Nanobody designs against a DUF2262 domain-containing protein from Bacillota

Target sequence: MNFDESLQQYTYEHEGVTFVWDEEPDCDFIDKVELLSKNYQENLNRIINFMLADLKEMYGEVSEEDVKNKLGKPIIDYNQGIVSYCEQTFDDWHLFEFEFLDDQFETLKCFSVNG

Starting nanobody (numbered sequentially, as is the target): QVQLVESGGGLVQAGGSLRLSCAASGFLSPFYKMGWYRQAPGKQRELVAAITSSGLTTYGDSVKGRFTISRGNAKNTVYLQMNSLSVEDTAVYYCARKDVFAGGRGGFKLIAYWGQGTQVTVSS

All structures and binding outcomes were computed, and none was measured experimentally.

The starting nanobody was the first template, and received Ser54→Ile and Phe108→Asn. Ser54 in CDR2 had hydrogen-bonded to target Glu87, while Phe108 in CDR3 lay against target Leu7, Ile75, Ser84 and Cys86. Predicted binding was far weaker. No reliable pose emerged, plausibly because a hydrogen-bond donor and a hydrophobic contact were removed together.

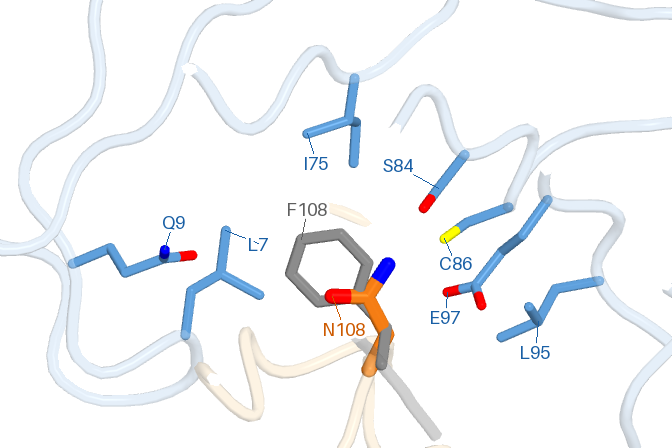
Phe108→Asn overlaid on the template's pose near target Leu7, Ile75 and Cys86, with the old side chain gray, the new one orange and target residues blue. Here and below, any dashes link polar atoms that lie close in one sampled model; the discussion ignores those that don't recur across predictions.

Lys33→Ser in CDR1 was paired with Ser54→Asn. The lysine had hydrogen-bonded to the target backbone at Gln88 and Asp91, and Ser54 to target Glu87. This design scored far below the template and could not be placed with confidence. Ser33 was probably too short to reach that backbone.

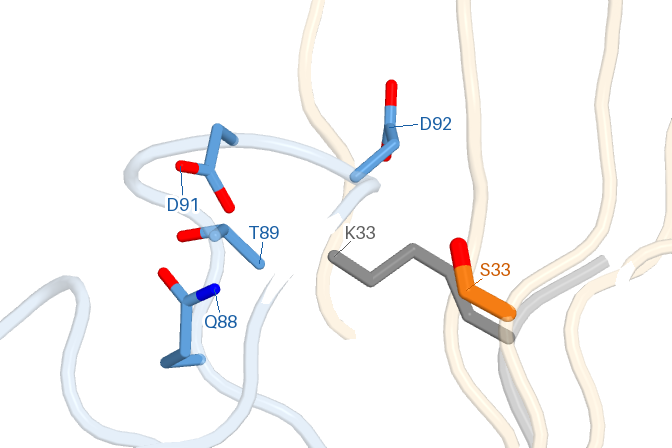
Lys33→Ser beside target Gln88 and Asp91.

Lys33→Arg came with Ala102→Pro in CDR3. Lys33 had held the target's Gln88 and Asp91 backbone, while Ala102 touched target Leu7 and Gln8 and shared a backbone hydrogen bond with Ser6. The design outperformed the template in silico and replaced it. Arg33 kept the Gln88 bond and rested against target Asp92, and Pro102 retained only Leu7. Arginine may have suited the acidic loop, and proline may have stiffened CDR3.

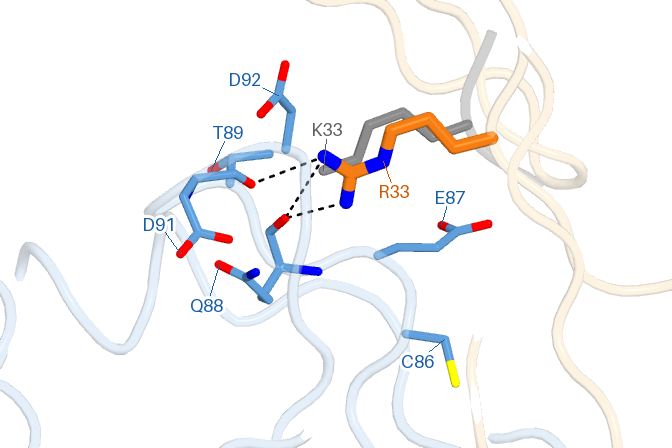
Lys33→Arg beside target Gln88 and Asp92.

Gly106→Ser and Gly107→Val altered CDR3, where Gly106 had grazed target Gln80 and Ile82 and the Gly107 backbone had hydrogen-bonded to Gln80. Predicted binding weakened. Neither replacement held a steady contact, and binder Phe108 lost a backbone bond to target Glu97. The turn may have needed glycine's flexibility at 107.

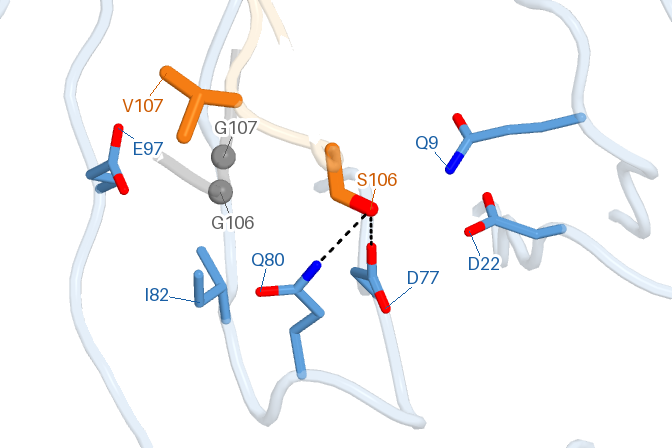
Gly106→Ser and Gly107→Val near target Gln80, Ile82 and Glu97.

Next came Thr52→Asn and Phe101→Leu. Thr52 had hydrogen-bonded to target Glu87, and Phe101 had leaned on target Ser6. The pair scored below the template. Both contacts became marginal, which apparently outweighed a new salt bridge between binder Arg33 and target Asp92.

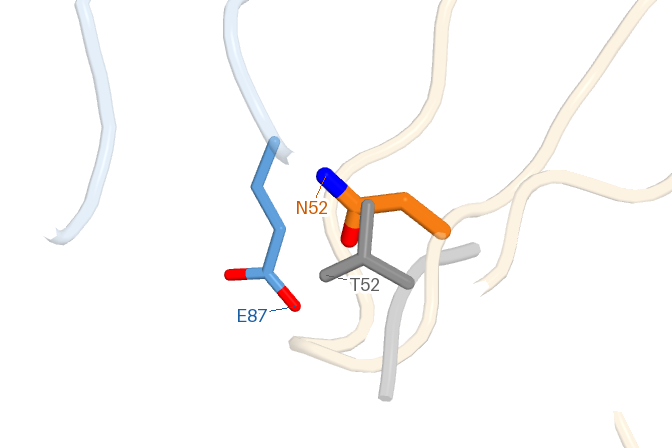
Thr52→Asn beside target Glu87.

Arg33→Asn and Ser53→Thr replaced residues that hydrogen-bonded to the target's Gln88 backbone and Glu87, respectively. The design underperformed in silico. Asn33 only brushed target Asp92 and Thr53 hardly reached Glu87, suggesting a looser hold on that loop at both points.

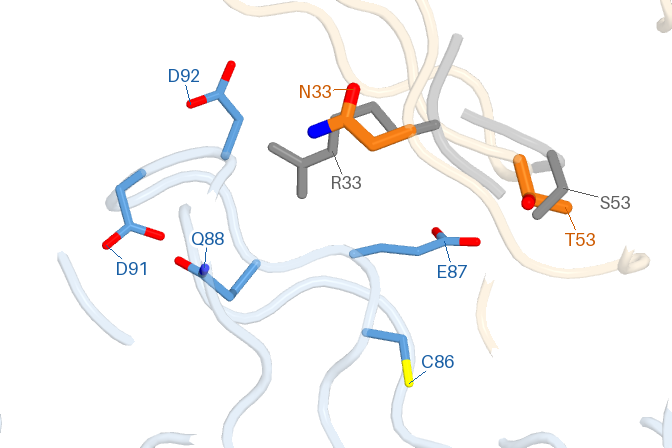
Arg33→Asn and Ser53→Thr near target Glu87, Gln88 and Asp92.

Ser29→Phe was combined with Arg33→Tyr. Ser29 had lightly touched target Ser6 and Leu7, while Arg33 engaged target Gln88 and Asp92. Predicted binding was much weaker, with no dependable pose. Two new rings may have crowded CDR1, though no contacts were available to confirm this.

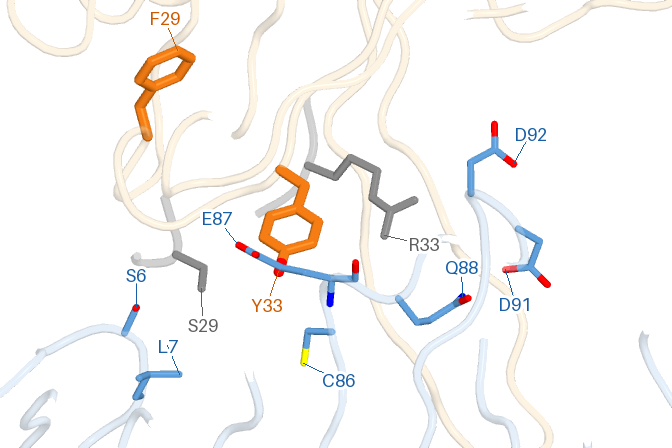
Ser29→Phe and Arg33→Tyr overlaid on the template's pose near target Ser6, Leu7, Gln88 and Asp92.

Arg33→Glu changed the same partner of target Gln88 and Asp92, and Thr58→Ile changed a CDR2 residue resting on target Thr89. The result scored far below the template. Ile58 kept its contact, but Glu33 put a negative charge near Asp92, making repulsion the likely cause.

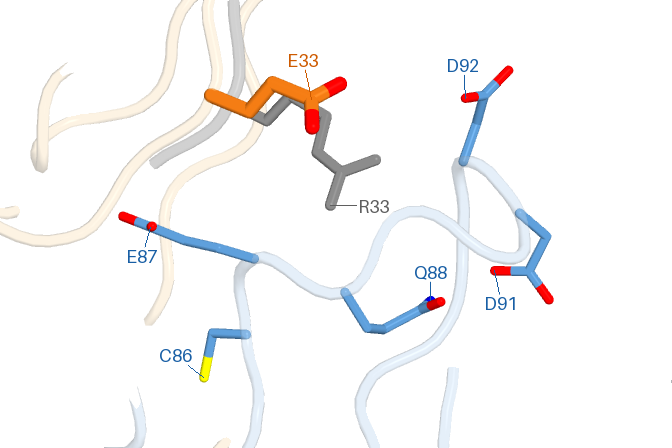
Arg33→Glu near target Asp91 and Asp92.

Another design carried Leu56→Glu and Leu110→Tyr. Leu56 had skimmed target Glu87 and Thr89, and Leu110 had packed against target His94 and Leu95. Predicted binding was weaker. Tyr110 left His94, kept Leu95 and reached target Asn114 and Gly115, hydrogen-bonding to the latter's backbone. Glu56 sat near the like-charged Glu87, which may have offset those gains.

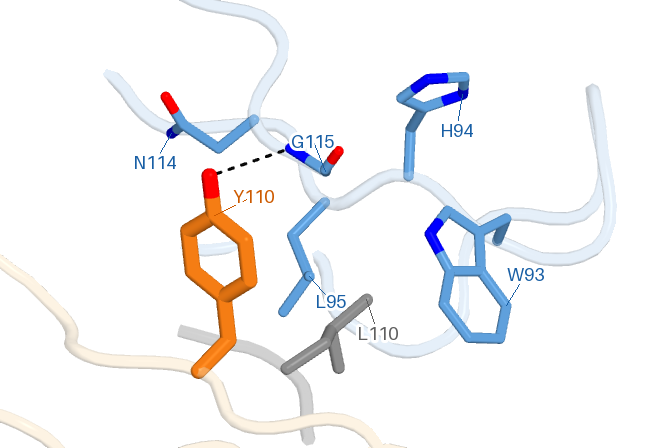
Leu110→Tyr among target His94, Leu95, Asn114 and Gly115.

Leu28→Lys and Lys109→Tyr affected residues in faint contact with target Ser6 and Leu95, respectively. This design underperformed the template in silico. Both positions stayed peripheral, but binder Phe27 and Phe101 came away from Ser6, and Thr52 lost its bond to target Glu87. The cost was possibly indirect.

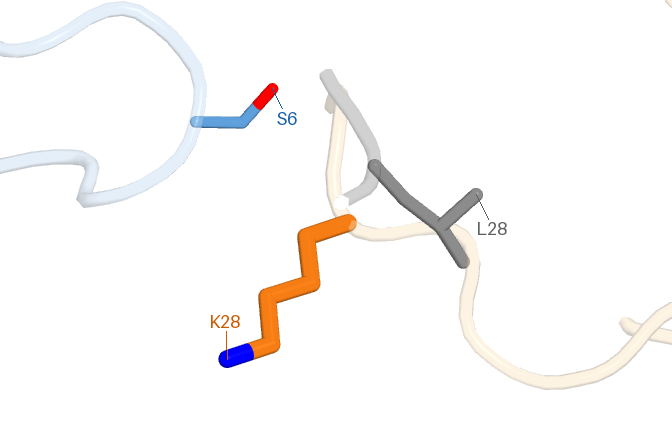
Leu28→Lys beside target Ser6.

Thr52→Ser and Pro102→Ile followed, at positions touching target Glu87 and Leu7, respectively. The design scored below the template. Ser52 preserved the Glu87 hydrogen bond, while Ile102 moved to target Ile75 and bonded through its backbone to Gln9. Binder Phe108 lost target Ile75 and Glu97, suggesting an unfavorable rearrangement of CDR3.

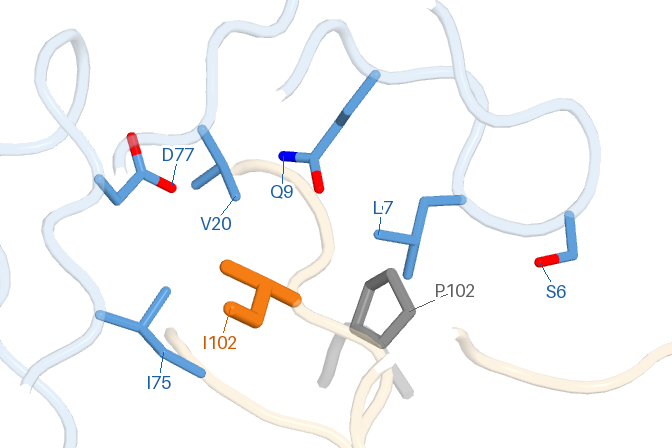
Pro102→Ile near target Leu7, Gln9 and Ile75.

Arg33→Tyr returned, now with Lys109→Asp. Arg33 had contacted target Gln88 and Asp92, and Lys109 had only grazed target Leu95. Predicted binding was weaker. Tyr33 hydrogen-bonded to the target's Cys86 and Gln88 backbone, but binder Thr52 lost its bond to Glu87. Both changes removed positive charge, probably a drawback against this acidic target.

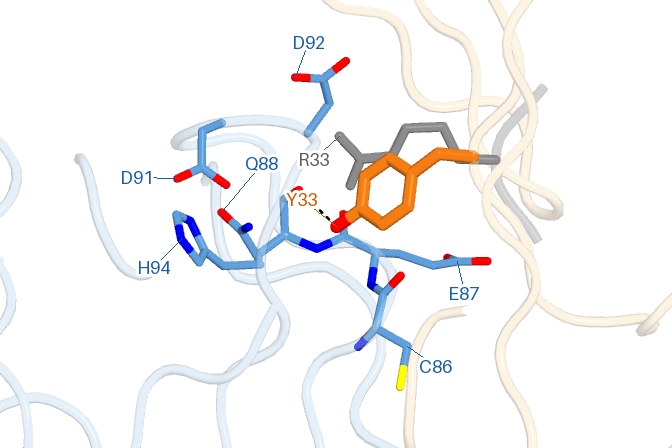
Arg33→Tyr beside target Cys86, Glu87, Gln88 and Asp92.

Phe31→Trp was tried with Gly106→His. Phe31 in CDR1 had covered target Leu7, Thr18, Val20 and Ile75, while Gly106 lay at the edge of target Gln80 and Ile82. Predicted binding was essentially unchanged, and the template was kept. Trp31 added target Thr11, and His106 made only glancing contacts. The hydrophobic patch seemed to accept a larger ring without clear benefit.

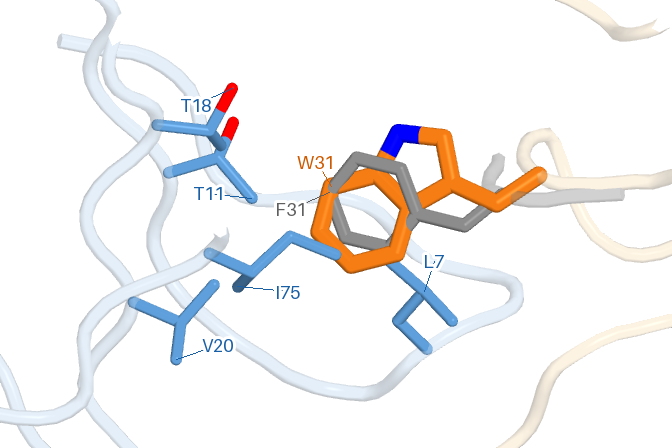
Phe31→Trp against target Leu7, Thr11, Thr18, Val20 and Ile75.

Leu56→Ile was joined by Gly103→Ser. Leu56 had brushed target Glu87 and Thr89, and Gly103 had no stable partner. The design scored above the template and took its place. Ile56 remained marginal and Ser103 made no steady contact, so the contacts did not explain the gain.

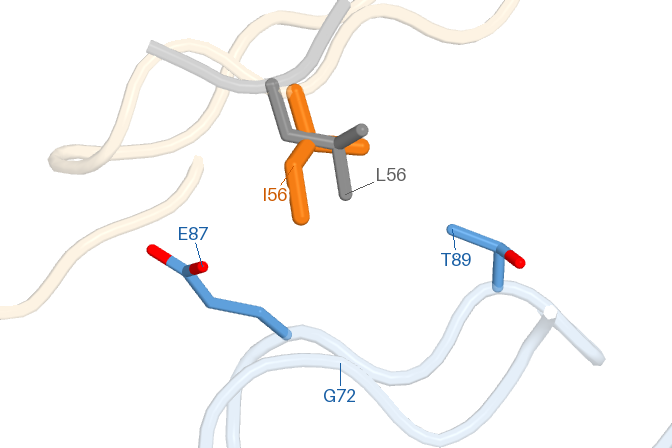
Leu56→Ile near target Gly72, Glu87 and Thr89.

Arg33→His and Arg105→Leu were made together. Arg33 by then hydrogen-bonded to the target backbone at Cys86 and Gln88, and Arg105 just reached target Gln80. In silico, the design underperformed. His33 kept the Cys86 bond and touched target Glu87 but lost Gln88, and Leu105 had no lasting contact. Shorter reach and lost positive charge were plausible causes.

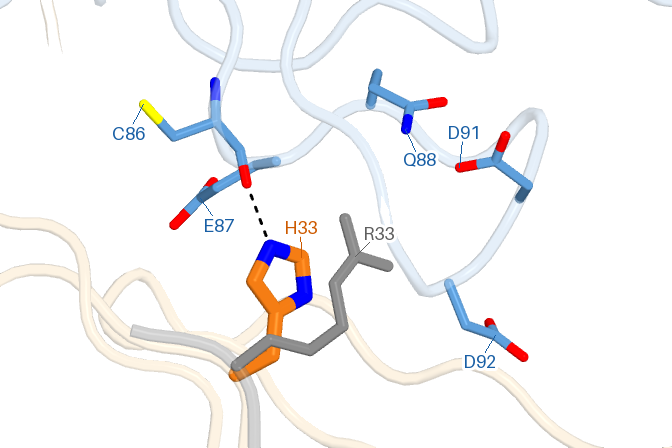
Arg33→His beside target Cys86, Glu87 and Gln88.

Val100→Leu and Gly106→Arg both lay in CDR3, where Val100 had rested on target Cys86 and Gly106 had skimmed target Gln80 and Ile82. Predicted binding was stronger, and this became the template. Leu100 spanned target Cys86 and Leu95. Arg106 lay along Gln80 and Ile82, hydrogen-bonded to the Gln80 backbone and formed a salt bridge with target Glu99. Binder Phe108 shifted from target Ile75 and Ser84 to Asp77. Fuller packing and charge pairing could each have helped.

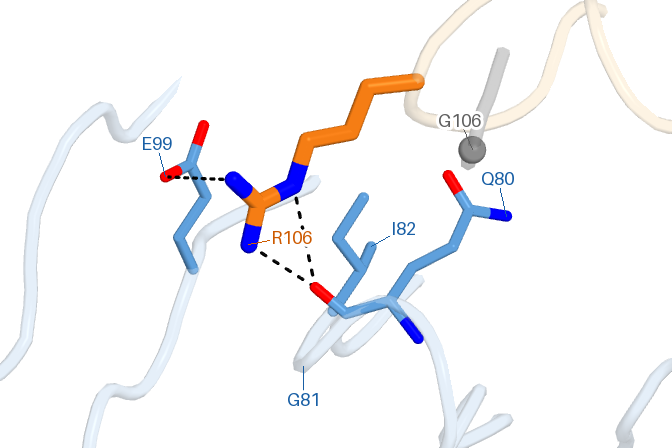
Gly106→Arg near target Gln80, Ile82 and Glu99.

Gly107→Asn accompanied Lys109→Val. The Gly107 backbone had bonded to target Gln80, and Lys109 had lightly touched target Leu95. The design scored below the template. Val109 stayed peripheral, Asn107 lacked the Gln80 bond, and binder Arg106 lost its packing against target Glu99, again suggesting that this turn preferred glycine.

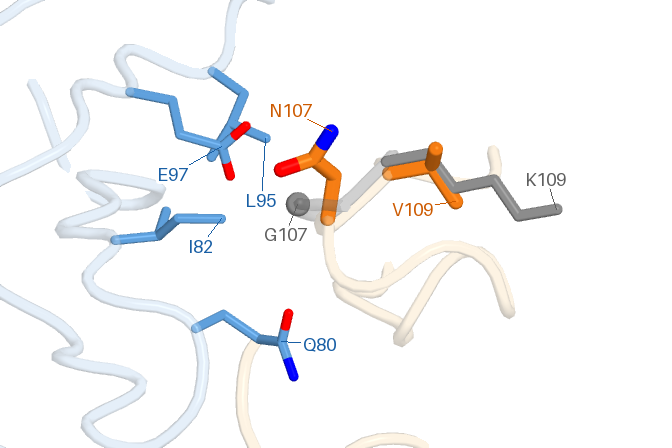
Gly107→Asn and Lys109→Val near target Gln80, Ile82, Leu95 and Glu97.

The best design overall carried Lys33→Arg, Leu56→Ile, Val100→Leu, Ala102→Pro, Gly103→Ser and Gly106→Arg. Its predicted binding was far stronger than the starting nanobody's, and its interface was modelled with confidence.

Final sequence: QVQLVESGGGLVQAGGSLRLSCAASGFLSPFYRMGWYRQAPGKQRELVAAITSSGITTYGDSVKGRFTISRGNAKNTVYLQMNSLSVEDTAVYYCARKDLFPSGRRGFKLIAYWGQGTQVTVSS

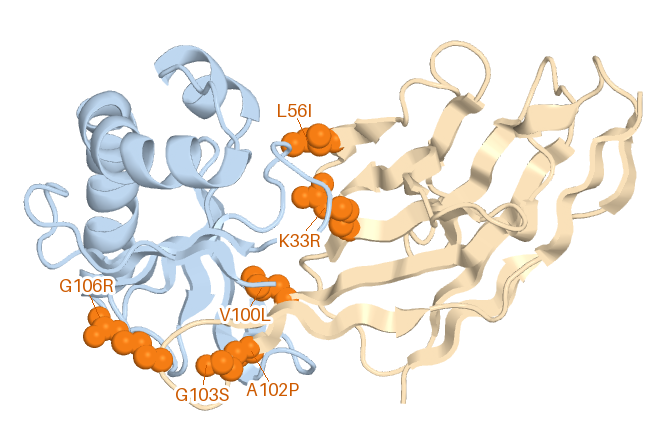
The final complex, with the target pale blue, the binder pale orange and side chains that differ from the start as orange spheres.

The predictions favored a binder that met this acidic target with long, positive side chains: Arg33 at the target's Cys86 and Gln88 backbone beside Asp92, and Arg106 at target Glu99. They also favored small hydroxyl residues at binder positions 52 to 54 around target Glu87, an aromatic ring at 31 over the target's Leu7, Val20 and Ile75 patch, and leucines at 100 and 110 against target Leu95. Binder Pro102, Gly107 and Phe108 appeared to support the CDR3 fit, and framework Tyr37 hydrogen-bonded to target Asp92. Because changes came in pairs, these individual preferences remained inferences. The predictions disfavored acidic residues near target Glu87 or Asp92, uncharged replacements at binder position 33, substitutions for Gly107, and changes that broke the CDR2 hydrogen bonds to Glu87.